Interviewer: How does a nanobody grip a surface of acidic side chains, scattered leucines and exposed loop backbone? That is the problem at this site on the co-chaperone DjlA N-terminal domain-containing protein from Methylophaga.

The target is: MLDKLKQLLQRELLDDHDTGDAAHLSVKLAAAALMIEVIAADYHFKDEERDMLLSILQKRFSLDKDAAESLLAEAEQAHKSATDYFAFTSEINHRYSQKKKVELIHILWQLANADQEIHQIEQHVIRRISNLLHVEHSDYIAAKLAATGHN

The starting nanobody is: QVQLVESVGGLVQPGDSLRLSCAASGPLSNVVGMAWFRQVPGKEREFVSHIWRSGITKYADSVEGRFTISRDSAKRTVYLQMNTLAPEDTAAYYCAAALFYSSKYREPGEYASWGQGTLVTVSS

Here is the predicted structure of the unmutated complex.
């Protein structure tokens, strides 16, 4: 019991504090790249979608505008050069708690619902990301319903 | 470990220009930004300038318009061009590397690696 509690506390502390571990330092990049993956699946690149993503990065990562713009630019480049998104989900699995993974899934649904219409391709991408992150099905469904306003 | 080596500073006159360089080596793929800080004896390190890997730059108000941060095309060397130097610019200048994105990029504690520092003296 005590050893399991210590492991849980250590996991969360490492997730909140950058200790110079390269895998920890790239988790924001991986999360941003997955957000771009959902937006790119829509076929339609609008300035409004980029502005919304920038706002999410500022709010969810507690970044000012300049830091968030730099992160977004790096994530766009990483997404453009990647052949699949397994490297990004692997990084998140290494550093995110289940709670943070569920928060990410909720953000992905918010992005997909930005124009209040969720396309099949976006749903497919989010489902695959959720599976690779090992998010429980009930959490995946709850996040979808919360983002779309269904009760 | 990222390693950082600043160029030799110098003694200059008010109004002069000086260019500092910082050579970076080691595992640079995770470096998201580079910065210059300076320290006057008896004071804490003070933010001077920052450049993210994206190329976005930021400056302390006291140096904006006079100093320019840049890097070479290989992104292994960062420069600080210091123009219109004044006696208040006298300090030890330090190069630093960030491994994570943070809105606290103006704070020394957000940087993982540091150079040894180089002295710039602007005579009065």
């Amino acid at each position: 019991m005590l050893d399991k509690l210590k492991q849980l506390l250590q996991r969360e502390l490492l997730d909140d504090h950058d200790t110079g571990d390269a895998a920890h330092l790239s988790v924001k990049l991986a999360a941003a790249a997955l957000m771009i993956e959902v937006i790119a699946a829509d076929y339609h690149f609008k300035d409004e979608e980029r502005d919304m993503l920038l706002s999410i990065l500022q709010k969810r990562f507690s970044l000012d505008k300049d830091a968030a713009e730099s992160l977004l630019a790096e994530a766009e480049q990483a997404h453009k050069s990647a052949t699949d998104y397994f490297a990004f989900t692997s990084e998140i699995n290494h550093r995110y708690s289940q709670k943070k993974k569920v928060e990410l899934i909720h953000i992905l649904w918010q992005l997909a619902n930005a124009d209040q219409e969720i396309h099949q391709i976006e749903q497919h991408v989010i489902r695959r990301i959720s599976n690779l992150l090992h998010v429980e099905h009930s959490d995946y469904i709850a996040a979808k319903l919360a983002a779309t306003g269904h009760n | 470990q990222v390693q950082l080596v600043e160029s030799v500073g110098g003694l200059v006159q008010p109004g002069d220009s000086l260019r500092l360089s910082c050579a970076a080596s080691g595992p640079l793929s995770n470096v998201v930004g580079m910065a210059w800080f300076r320290q006057v004896p008896g004071k804490e390190r003070e933010f001077v300038s920052h450049i993210w890997r994206s190329g976005i730059t930021k400056y302390a108000d006291s140096v904006e318009g006079r100093f320019t941060i840049s890097r070479d095309s290989a992104k292994r060397t960062v420069y600080l061009q210091m123009n219109t130097l004044a006696p208040e610019d006298t300090a030890a200048y330090y190069c630093a590397a960030a491994l994570f994105y943070s809105s606290k990029y103006r704070e020394p504690g957000e940087y993982a690696s540091w150079g040894q520092g180089t002295l710039v003296t602007v005579s009065s």

Designer: It has to repay the cost of stripping water from polar groups. All structures and binding effects here come from evaluating computer models, with nothing measured. Numbering is sequential along each chain, and each step is compared with the reference, the best design so far.

Interviewer: We begin with the binder changes W52M and Y101Q. In CDR2, W52 lies against target D66, A67 and S70. In CDR3, Y101 contacts target L63, S70 and L71, and its backbone hydrogen-bonds to K28.

Designer: Predicted binding is greatly reduced, with no reliable pose. Flexible chains probably cover these helices less well than rings, though either change could be responsible.

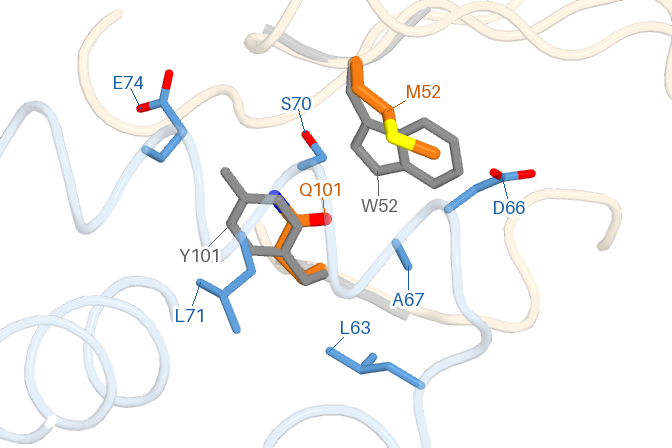
W52M and Y101Q near L63, D66, A67, S70 and L71, with old side chains gray, new ones orange and target residues blue. The close-ups each come from a single predicted structure, whose polar contacts are dashed; some don't hold up in repeat predictions, and the text doesn't count them.

Interviewer: What about I56M with L99F? I56 in CDR2 touches target E69 and S70, and L99 in CDR3 rests on target G20.

Designer: The pair greatly reduces predicted binding, and the binder's placement becomes uncertain. Both changes stay hydrophobic, so shape may matter, but their effects cannot be separated.

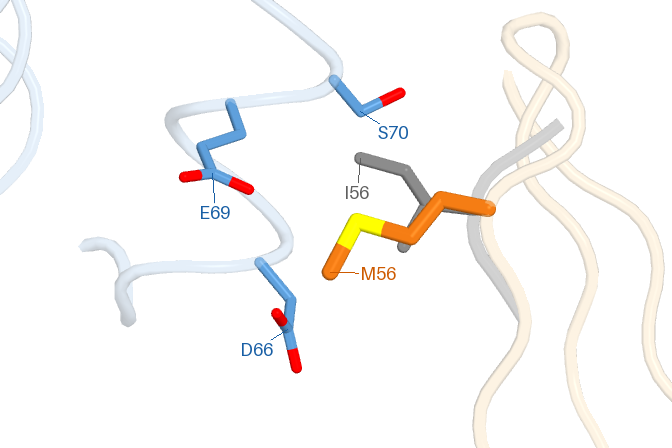
I56M beside target D66, E69 and S70.

Interviewer: And Y105N, where the CDR3 tyrosine only grazes target D64 and D66?

Designer: Predicted binding is essentially unchanged, so the reference stays. Asparagine grazes the same pair, suggesting a peripheral position. Elsewhere, binder V32 reaches target L25, and W52 and I56 add contacts with target D66, while the L99 contact and Y101's backbone bond disappear.

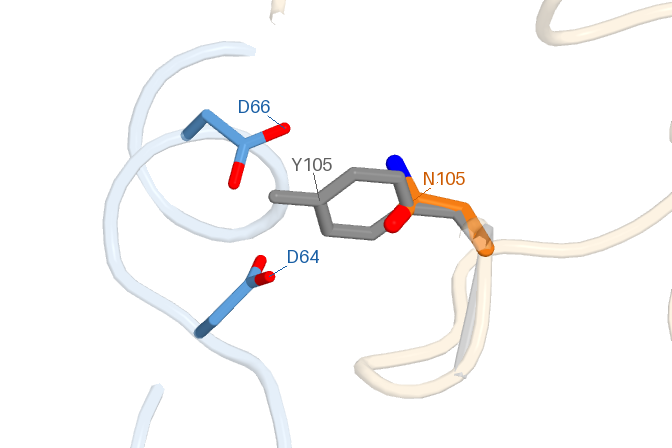
Y105N beside target D64 and D66.

Interviewer: S103 in CDR3 hydrogen-bonds to the backbone of target S62 and touches L63 and D64. What does S103L do?

Designer: It leaves predicted binding sharply reduced, without a dependable pose. Leucine cannot make that bond and is probably too bulky so near the target loop.

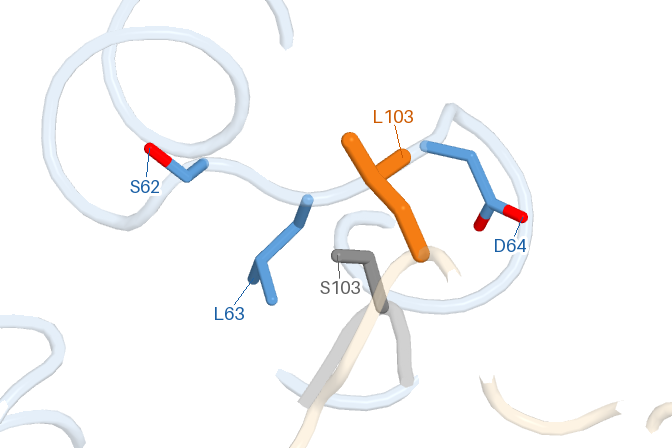
S103L with target S62, L63 and D64.

Interviewer: S103D puts a polar side chain against that same loop.

Designer: Again predicted binding is greatly reduced, and no clear pose emerges. Aspartate is larger than serine, and target D64 may repel it.

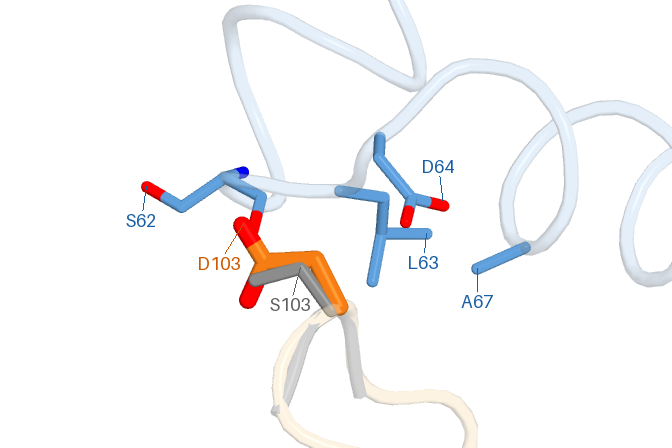
S103D near target S62, L63, D64 and A67.

Interviewer: In CDR2, S54 touches and hydrogen-bonds to target S70. How does S54L fare?

Designer: Predicted binding is much reduced, and the model cannot place the binder with confidence. Leucine gives up the hydroxyl and likely crowds the helix.

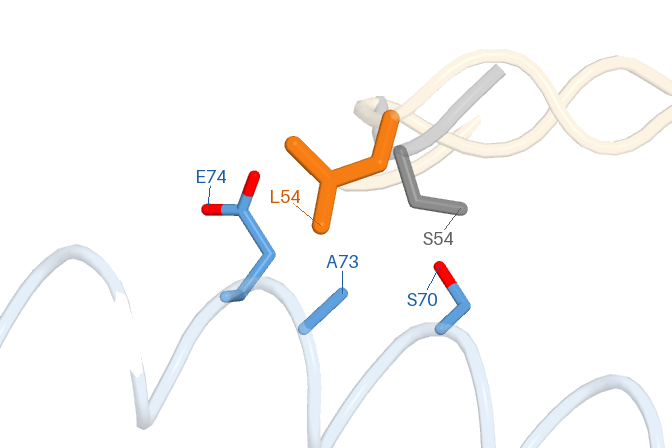
S54L facing target S70, A73 and E74.

Interviewer: L99D replaces the leucine on target G20 with an acid.

Designer: That greatly reduces predicted binding, leaving no trustworthy pose. A carboxylate plausibly pays to shed water beside a glycine, in a loop already rich in aspartates.

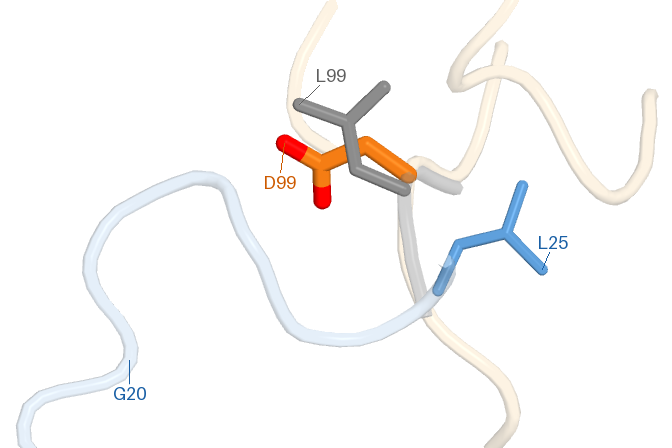
L99D with target G20 and L25.

Interviewer: Its CDR3 neighbour F100 leans on target D18. What happens with F100L?

Designer: Predicted binding is heavily reduced, and the pose is unresolved. Perhaps leucine loses the ring's flat surface while offering no polar interaction in exchange.

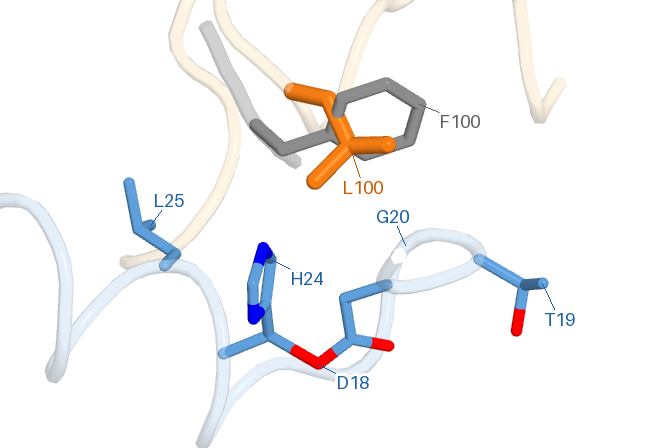
F100L beside target D18, T19, G20, H24 and L25.

Interviewer: S54H swaps the serine bonded to target S70 for a ring that can also hydrogen-bond.

Designer: Here too predicted binding is greatly reduced, with no settled pose. Since polar histidine and nonpolar leucine fare alike, limited room is the likely explanation.

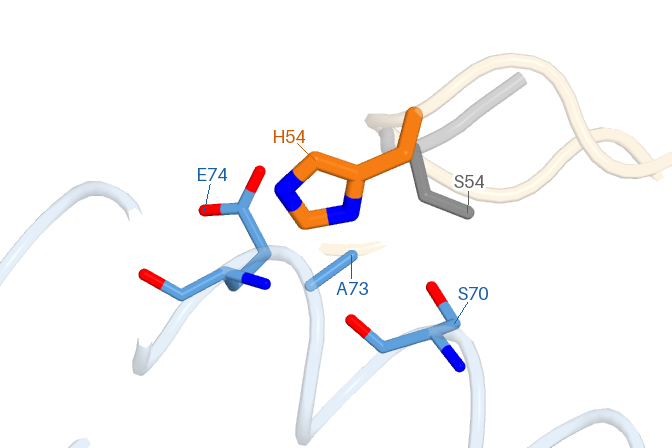
S54H facing target S70, A73 and E74.

Interviewer: How about F100E, putting an acid where the ring meets target D18?

Designer: Predicted binding is improved, and this becomes the reference. E100 engages a different patch, hydrogen-bonding to target S26 and the backbone of V27 and lying against S26 and K28. Binder L99 loses its hold on target G20. V27 begins a helix, where free backbone NH groups suit a carboxylate, so glutamate probably caps that helix as leucine could not.

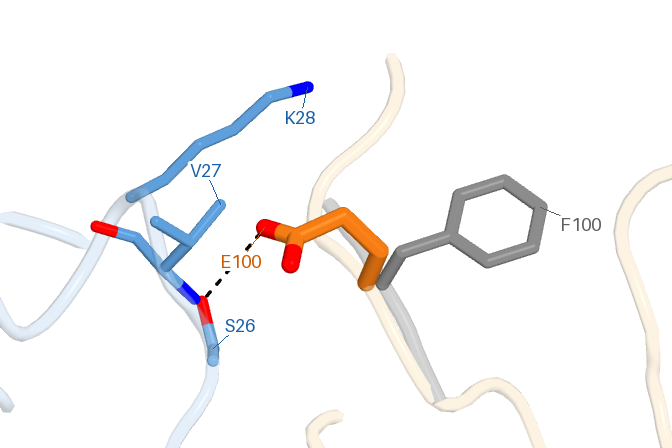
F100E with target S26, V27 and K28.

Interviewer: With E100 in place, consider Y101N. The tyrosine covers target L63, S70 and L71, with its backbone bonded to K28.

Designer: Predicted binding is greatly reduced, and no convincing pose remains. Asparagine could still offer the backbone bond, so the likely loss is the ring's packing against the leucines.

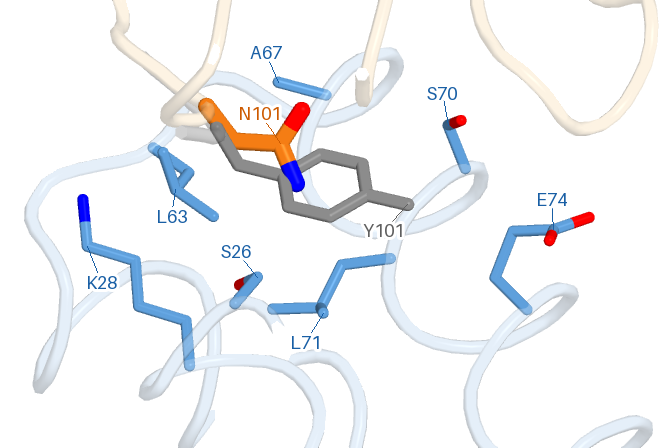
Y101N among target K28, L63, S70 and L71.

Interviewer: Y101T takes that same ring away, together with S103N, where serine bonds to target S62's backbone and touches L63.

Designer: Together they leave predicted binding far reduced and the pose undefined. Neither is isolated, but the result fits a need for a large residue at 101 and a small one at 103.

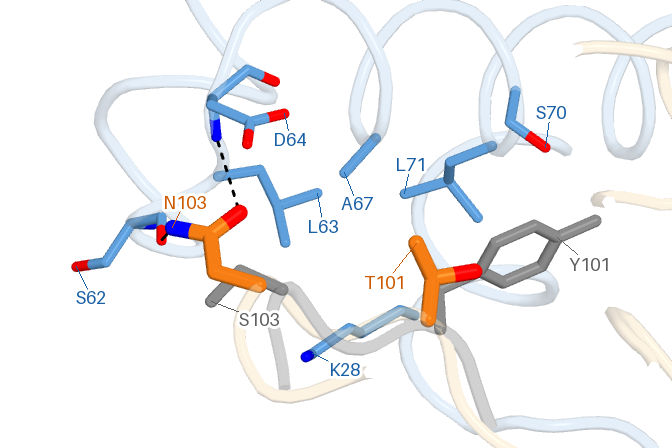
Y101T and S103N near target K28, S62, L63, D64 and L71.

Interviewer: What of R53A with S102I? R53 in CDR2 forms a salt bridge with target E74, while S102 in CDR3 just brushes target L63 and A67.

Designer: Predicted binding is reduced, though less drastically. A53 still touches E74 but cannot pair with its charge, I102 remains marginal, and binder W52 loses contact with target D66. The missing bridge is a plausible cause, although S102I may contribute.

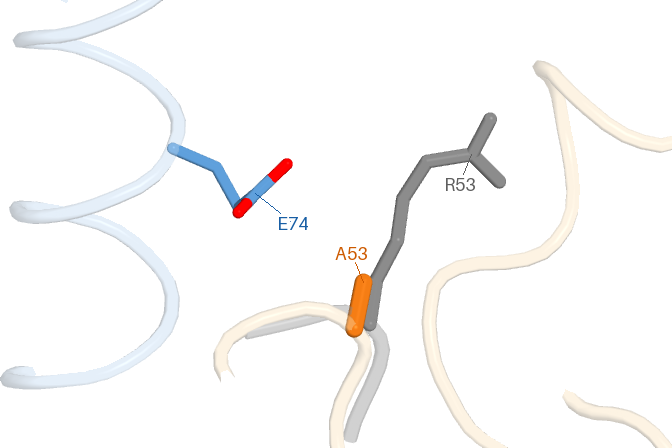
R53A opposite target E74.

Interviewer: Now I56R with S103G. In this reference I56 contacts target D66, E69 and S70, and S103 still holds the backbone of target S62.

Designer: Predicted binding is about unchanged, so neither is kept. R56 bridges to D66 and still touches E69 and S70, while G103 scarcely meets its loop. The pose shifts, bringing binder L28, S29 and M34 against target L14, D16 and L13, respectively. These gains may offset the lost hydrogen bond, and glycine adds no bulk.

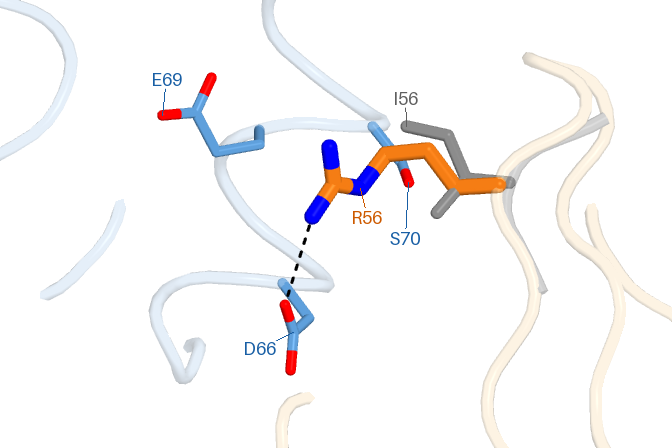
I56R beside target D66, E69 and S70.

Interviewer: And S29A with L99F? S29 in CDR1 hardly reaches target A23, and L99 now only skims target S26.

Designer: Predicted binding is greatly improved, making this the reference. F99 spreads over target G20, D21 and A22, while A29 has no stable contact. Binder E100 adds target T19 and Y101 adds target E74, while binder K58 packs less against target D66 but keeps its salt bridge. Glycine and alanine probably leave room for a flat ring, although S29A might help shape CDR1. L99F accompanied a large loss earlier, with I56M and before E100, so its context seems to matter.

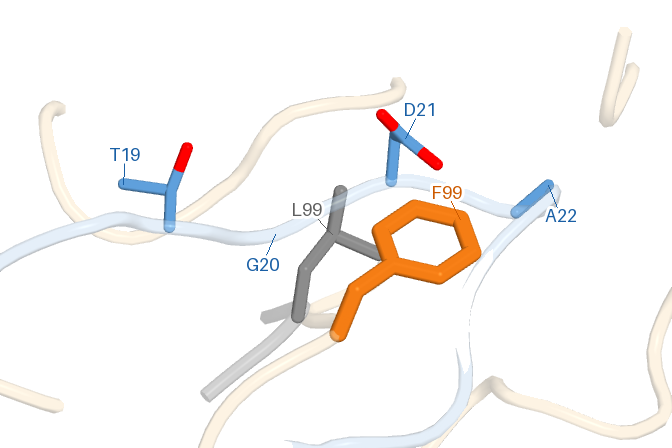
L99F with target T19, G20, D21 and A22.

Interviewer: Which design comes out best overall?

Designer: The one carrying S29A, L99F and F100E. Its modelled interface is confident, and predicted binding is greatly improved over the start.

Its sequence is: QVQLVESVGGLVQPGDSLRLSCAASGPLANVVGMAWFRQVPGKEREFVSHIWRSGITKYADSVEGRFTISRDSAKRTVYLQMNTLAPEDTAAYYCAAAFEYSSKYREPGEYASWGQGTLVTVSS

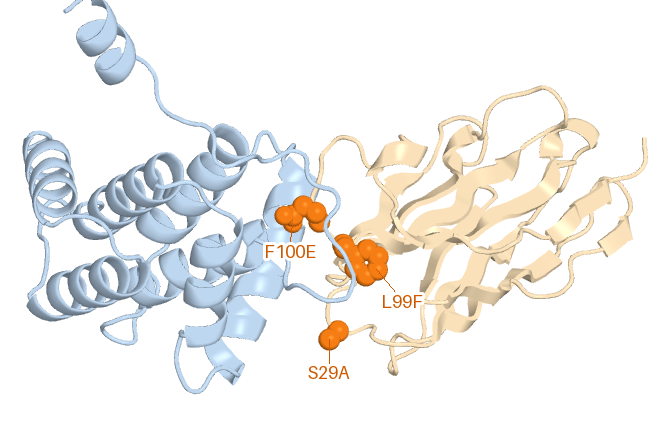
The whole final complex, with the target pale blue, the binder pale orange and side chains that differ from the start as orange spheres.

Interviewer: So what does this target want from a binder?

Designer: In CDR3, the predictions favor glutamate at 100 for the helix start around target S26 to K28, and tyrosine at 101 over target L63 and L71. Phenylalanine at 99 suits the target's G20 loop, at least alongside A29 and E100. Position 103 should stay small, with serine bonding to target backbone.

In CDR2, they favor serine at 54 against target S70. The best model also keeps W52 and I56 on that helix, with R53 and K58 pairing with target E74 and D66, though none of those four is tested alone. In CDR1, N30 bonds to the backbone of target A22 and H24.

They argue against enlarging 54 or 103, trading the ring at 101 for a small polar group, and placing leucine at 100 or aspartate at 99 or 103. On this acidic surface, an added acid seems to pay only where hydrogen-bond donors are positioned to receive it.